# A nanobody against the Enkurin domain

An isoleucine, branched and nonpolar, sits on a loop at the very end of the target, the Enkurin domain of human Enkurin. A nanobody (VHH) was varied against this domain, each variant being built on and compared with the incumbent, the best design up to that point. Nothing here was measured: structures and outcomes alike were computed.

Target sequence: KRNEEIKKAQEDYDRYIQENLKKAAMKRLSDEEREAVLQGLKKNWEEVHKEFQSLSVFIDSIPKKIRKQRLEEEMKQLEHDIGIIEKHKIIYI

Starting nanobody: QLQLVESGGGLVQAGGSMRLSCAASRNFDVYNLGWHRQAPGKQRELVAKILLERTEYADSVKGRFTISRDNTKNTVYLQMNSLKVEDTAVYYCAAPAFYSGDPYWGQGTQVTVSS

In silico complex, binder last:
Amino acid sequence: KRNEEIKKAQEDYDRYIQENLKKAAMKRLSDEEREAVLQGLKKNWEEVHKEFQSLSVFIDSIPKKIRKQRLEEEMKQLEHDIGIIEKHKIIYI
Amino acid sequence: QLQLVESGGGLVQAGGSMRLSCAASRNFDVYNLGWHRQAPGKQRELVAKILLERTEYADSVKGRFTISRDNTKNTVYLQMNSLKVEDTAVYYCAAPAFYSGDPYWGQGTQVTVSS
Repeated sequence: KRNEEIKKAQEDYDRYIQENLKKAAMKRLSDEEREAVLQGLKKNWEEVHKEFQSLSVFIDSIPKKIRKQRLEEEMKQLEHDIGIIEKHKIIYI
Repeated sequence: QLQLVESGGGLVQAGGSMRLSCAASRNFDVYNLGWHRQAPGKQRELVAKILLERTEYADSVKGRFTISRDNTKNTVYLQMNSLKVEDTAVYYCAAPAFYSGDPYWGQGTQVTVSS
């Protein structure tokens, strides 16, 4: 299940790269730039996660439920992007 | 959900200047943030993008437009100088990470350059 999600994410990334290489010149991130981006994404994830944990203590009604869902979706997107960076030595932008 | 708000558009005479702003709800200095524009009947095109300290520009705006970022305000700017009638378009900011399918788009701001 989790392995199938990782495999799908890898296939989606490969397709994205092929399409963009065809349409426009892409630039490769340097090793330093790649590391800076990775650490910044992880820091953002920690900030969102801390915010999410503060909400789970006392759940009010619909507005808090919506905010909690939004934070979950943001963490999910950040985890996806972090995974892309960690799995690929060469990153194009 | 990530939120981007464009502002600063309007009417300006050819040869004039204008600055657009894109305010983000969260720090985006590690995202590949870009300005795009779409003139009526044309495809949306990339104008400028910024990631960390790297900037890139479309050939049609190089030397006239400058993208910059203020991290204290979570805001990216597009300074447009020596404007031409051909720069008339709706300008959008977008802030995809590295791959997320379609980027998140703002609502757009109209820039109209009159001769």

Numbering runs sequentially along each chain rather than following an antibody scheme.

## CDR2 and CDR3

L52Y, in the binder's CDR2, was predicted to be affinity-neutral. Neither the leucine design nor its larger, aromatic variant could be placed reliably on the target, leaving no contacts to compare. The starting design remained the incumbent.

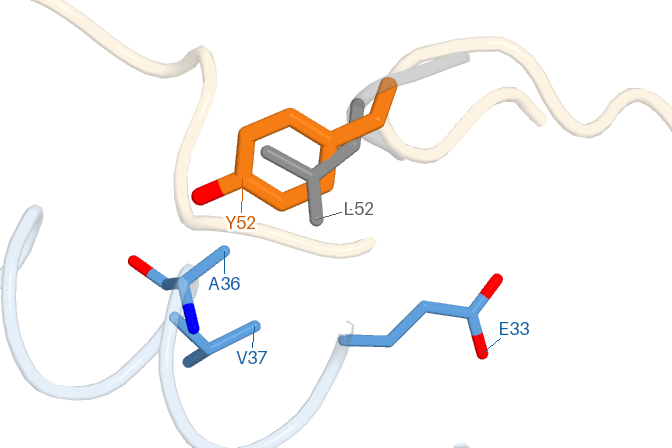
L52Y near target Glu33, Ala36 and Val37, with the old side chain gray, the new one orange and target residues blue. The close-ups each come from a single predicted structure, whose polar contacts are dashed; the description keeps to bonds found in a majority of the models.

S100A, applied to CDR3, yielded a binder modelled as about equal to the incumbent. With or without the serine hydroxyl, the binding mode was uncertain, and the substitution was dropped.

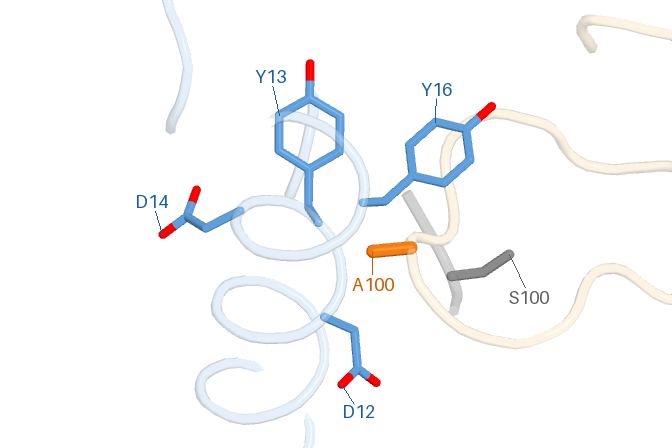
S100A near target Asp12, Tyr13, Asp14 and Tyr16, with the old binder laid onto the new pose.

Following L33M/R54Y/Y99F, the nanobody was expected to bind slightly more tightly, and it became the incumbent. A well-defined complex now emerged. In CDR3, Phe99 lay against target Asp81, Ile84, Ile85 and Ile91, a mostly hydrophobic patch that plausibly suited a ring without a hydroxyl. Tyr54 in CDR2 rested on target Lys27, while Met33 in CDR1 made no lasting contact. No single substitution could be credited.

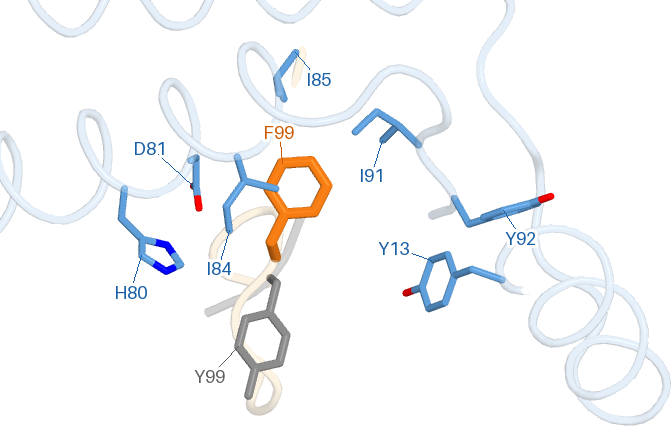
Y99F among target Tyr13, Asp81, Ile84, Ile85 and Ile91.

Incorporating Y54G/A97G/D102E reduced predicted affinity. Binder Tyr54 had touched target Lys27, and in CDR3 Ala97 had met target Gln77 while Asp102 had no steady partner. The variant could not be placed with confidence. Two glycines removed packing surface and may have loosened both loops, though their effects were not separated.

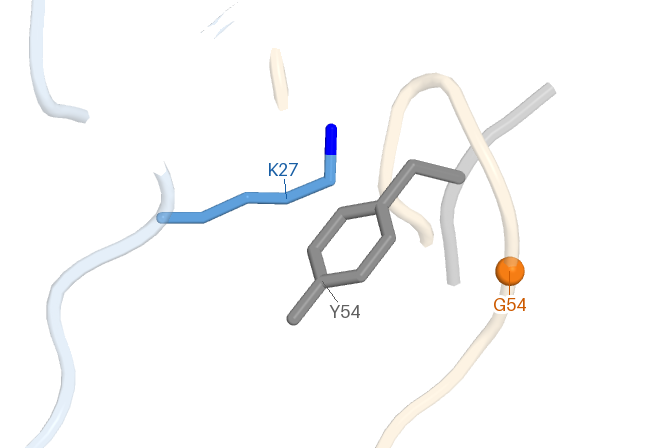
Y54G beside target Lys27.

L52K left the nanobody a weaker binder in the model. Its Leu52 had lain against target Glu33 and Val37, whereas the lysine variant had no dependable pose. Although lysine could in principle pair with that glutamate, an uncharged side chain may have suited the neighbouring valine better.

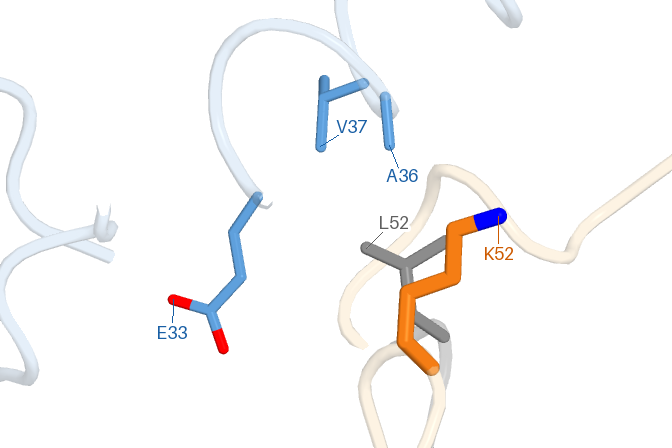
L52K near target Glu33, Ala36 and Val37.

## The target's helices and terminal loop

V30D/N32W/E56L was classed as strongly affinity-reducing by prediction. In CDR1, Val30 had covered target Val37, Gly40 and Leu41, and Asn32 had grazed target Ile93; Glu56 in CDR2 had only just reached target Ala25. No reliable pose survived. A charge on that nonpolar helix face was one likely cost, but the bulky tryptophan or the new leucine could also have contributed.

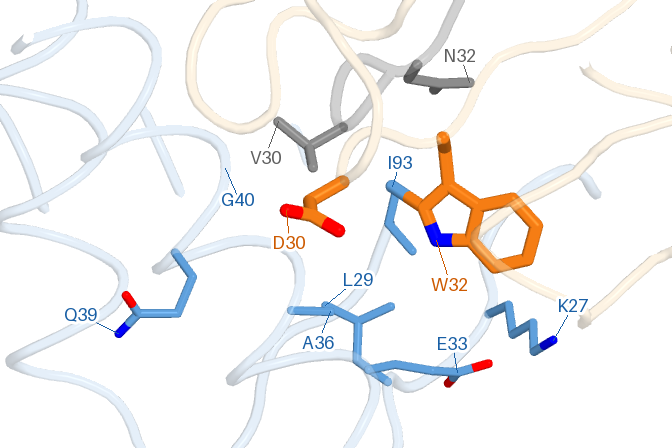
V30D/N32W with target Leu29, Glu33, Ala36, Gly40 and Ile93.

A97P/F98L, applied to CDR3, yielded a tighter predicted binder and a new incumbent. Pro97 met target Gln77 as alanine had. Binder Phe98 had packed against target Val37, Asp81 and Ile93, with a backbone hydrogen bond to Asp81, whereas Leu98 only brushed target Val37, Asp81 and Ile85. Binder Ser100 gained a backbone hydrogen bond to target Gln77, and binder Tyr31 left target Leu41. The thinner packing did not explain the gain; proline may have stiffened the loop in a useful shape.

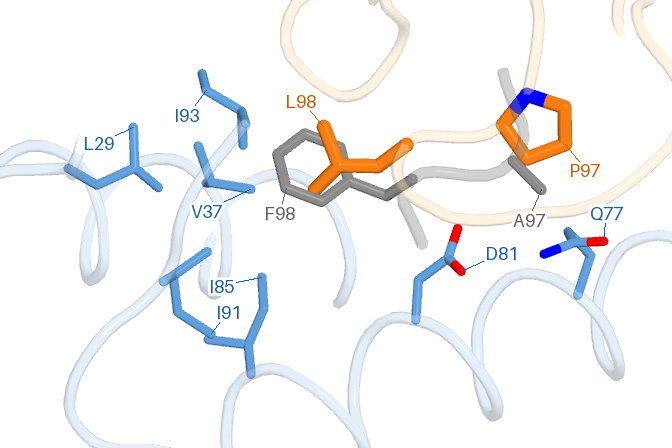
A97P/F98L with target Val37, Gln77, Asp81, Ile85 and Ile93.

After L51G/Y104K, the nanobody was expected to bind less tightly. Leu51 in CDR2 had rested on target Ile93 and Tyr104 in CDR3 had skimmed target Glu74; neither replacement held a contact. Binder Glu53 moved against target Glu33, bringing like charges together, and binder Tyr54 lost its hydrogen bond to that residue. Packing on target Val37 and Leu41 also thinned. A new backbone hydrogen bond from binder Gln1 to target Glu74 apparently did not compensate.

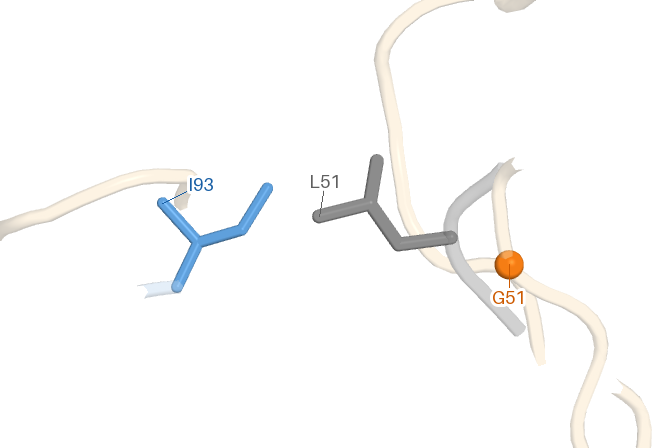
L51G beside target Ile93.

Incorporating G101S/D102E into CDR3 lowered computed affinity. Gly101 had lightly touched target Gln77, while Asp102 and both new residues lacked steady contacts. Binder Gln1 gained hydrogen bonds to target Glu73 and Glu74, and binder Phe99 reached target Ile93, but the backbone bond between binder Ser100 and target Gln77 disappeared. The loop may have needed glycine's conformational freedom to make it.

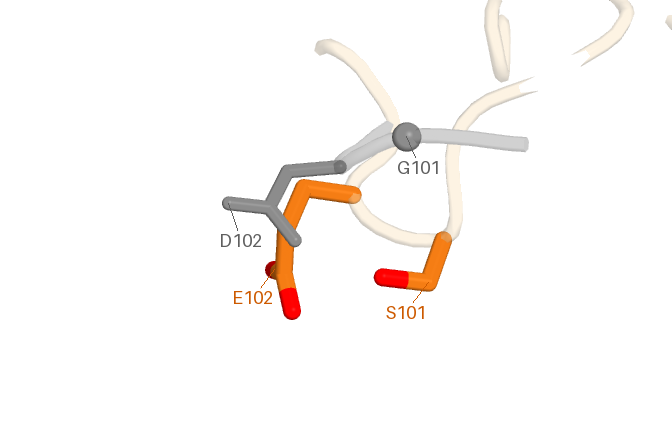
G101S/D102E with the old binder laid onto the new pose and no target residue close enough to draw.

L51F made the nanobody a stronger predicted binder and was carried forward. Where leucine had reached only target Ile93, the CDR2 phenylalanine spanned target Leu29, Val37 and Ile93. Binder Leu98 and Phe99 also settled onto that isoleucine, although binder Leu52 lost target Val37. The larger ring probably filled a hydrophobic space between the target's helix and loops.

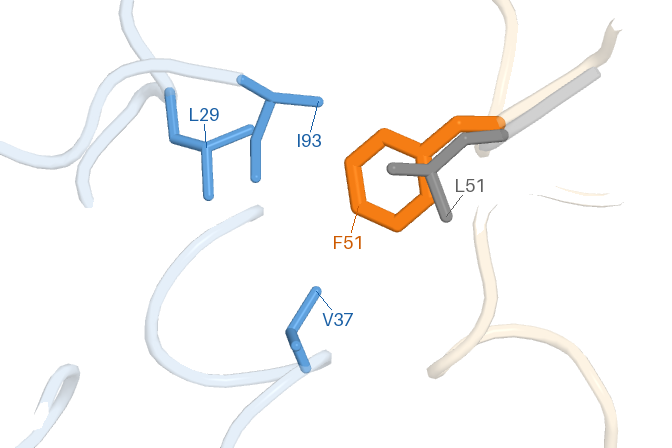
L51F with target Leu29, Val37 and Ile93.

F51L/L98F/P103Y was predicted to be strongly affinity-reducing. Binder Leu51 kept only target Ile93. In CDR3, Phe98 added target Val37, Asp81 and Ile85 to leucine's contact with Ile93, while position 103 stayed unengaged. Binder Tyr54 lost its packing and hydrogen bond with target Glu33, binder Val30 traded target Leu41 for Val37, and binder Gln1 engaged target Glu74. Undoing L51F probably explained part of the loss, and broader contact at position 98 did not rescue it.

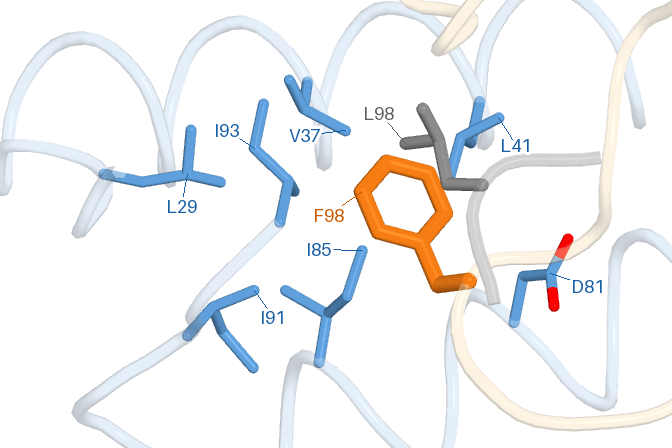
L98F with target Val37, Leu41, Asp81, Ile85 and Ile93.

## CDR1 and CDR3

V30Y, applied to CDR1, yielded a looser binder in the model. Valine had sat on target Gly40 and Leu41; tyrosine instead covered target Ala36, Val37 and Gly40. Binder Leu98 picked up target Leu41, but binder Phe51 lost target Val37 and binder Phe99 lost target Tyr16. The large ring may have competed with Phe51 for space.

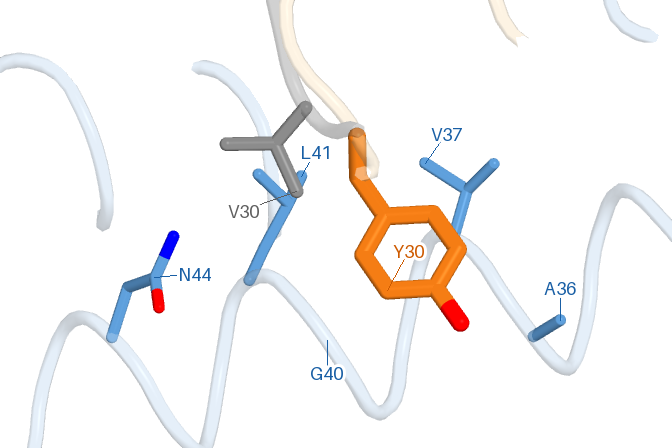
V30Y with target Ala36, Val37, Gly40, Leu41 and Asn44.

Following N27Y, the nanobody was expected to bind more tightly, and this variant took over as incumbent. The CDR1 tyrosine kept asparagine's backbone hydrogen bond to target Asn44 and added packing on target Gly40, while binder Val30 regained target Val37. Glycine leaves an open spot on a helix, which a flat ring could plausibly cover.

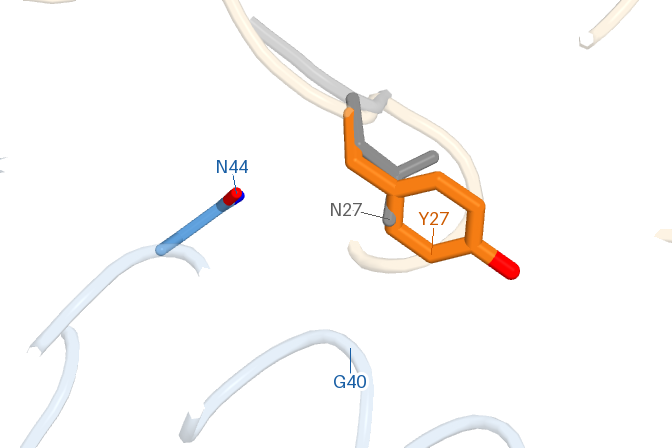
N27Y beside target Gly40 and Asn44.

Incorporating Y27H/S100N/Y104S sharply reduced predicted affinity. Binder His27 kept the bond to target Asn44 but no longer covered Gly40. Binder Asn100 exchanged serine's backbone bond to target Gln77 for a hydrogen bond to the backbone of target Asp12 and packing on Tyr16. Binder Ser104 lacked tyrosine's slight touch on target Glu74. Binder Gln1, Leu2 and Arg26 also lost contacts, while binder Tyr31 and Leu98 gained target Leu41. The new interactions seemed poor replacements, though no one substitution could be blamed.

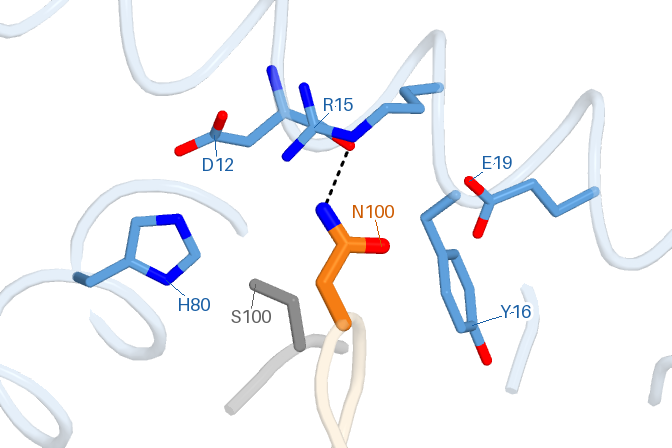
S100N with target Asp12, Arg15, Tyr16, Glu19 and His80.

Y27N/P97A left the nanobody a far weaker predicted binder. Its Asn27 retained the bond to target Asn44 but lost Gly40, and its Ala97 still touched target Gln77. Binder Arg26 lost its salt bridge with target Glu47 and its packing on Asn44, and binder Leu98 left target Ile93; binder Gln1 and Tyr31 made new contacts. The drop exceeded the earlier gain from N27Y, suggesting that proline mattered too.

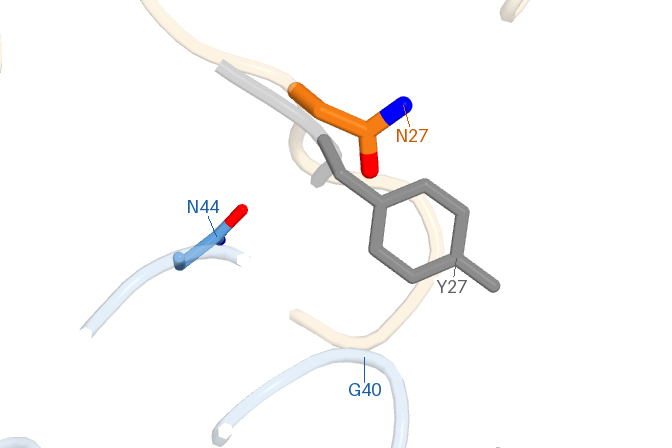
Y27N beside target Gly40 and Asn44.

L98E was computed to be affinity-reducing. The CDR3 leucine had rested on target Ile93, whereas glutamate found no steady partner and the nanobody adopted a different pose. A carboxylate was probably ill suited to a nonpolar patch bordered by target Asp81.

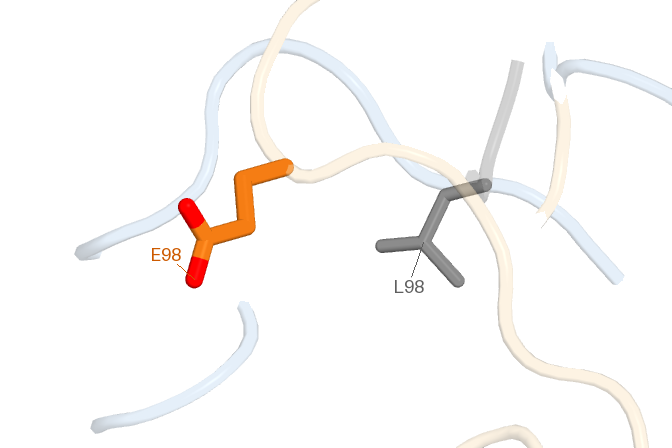
L98E with the old binder laid onto the new pose and no target residue close enough to draw.

## The whole interface

The best design was the incumbent established by N27Y, carrying N27Y/L33M/L51F/R54Y/A97P/F98L/Y99F. It was predicted to bind far better than the start, with a confidently modelled interface.

Final nanobody: QLQLVESGGGLVQAGGSMRLSCAASRYFDVYNMGWHRQAPGKQRELVAKIFLEYTEYADSVKGRFTISRDNTKNTVYLQMNSLKVEDTAVYYCAAPPLFSGDPYWGQGTQVTVSS

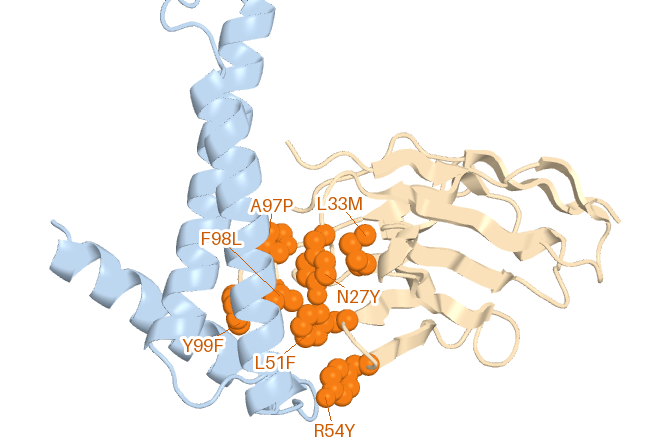
The final complex, with the target pale blue, the binder pale orange and side chains that differ from the start as orange spheres.

The predictions favored a hydrophobic cluster around the target's terminal loop: binder Phe51 across target Leu29, Val37 and Ile93, binder Leu98 on target Ile93, and binder Phe99 against target Tyr13, Asp81, Ile84, Ile85 and Ile91. Around target Gly40, they favored tyrosine at binder position 27 and a compact valine at 30. Binder Pro97 and the backbone bond of Ser100 held target Gln77, while binder Leu52 and the hydrogen-bonding Tyr54 covered target Glu33. Binder Arg26, never varied, formed salt bridges with target Glu47, Glu51 and Glu74.

The predictions disfavored lysine at binder position 52, glutamate at 98 and tyrosine at 30. With less certainty, since these came in combinations, they also disfavored aspartate at 30, glycine in place of packing side chains, and changes that broke the backbone bond to target Gln77.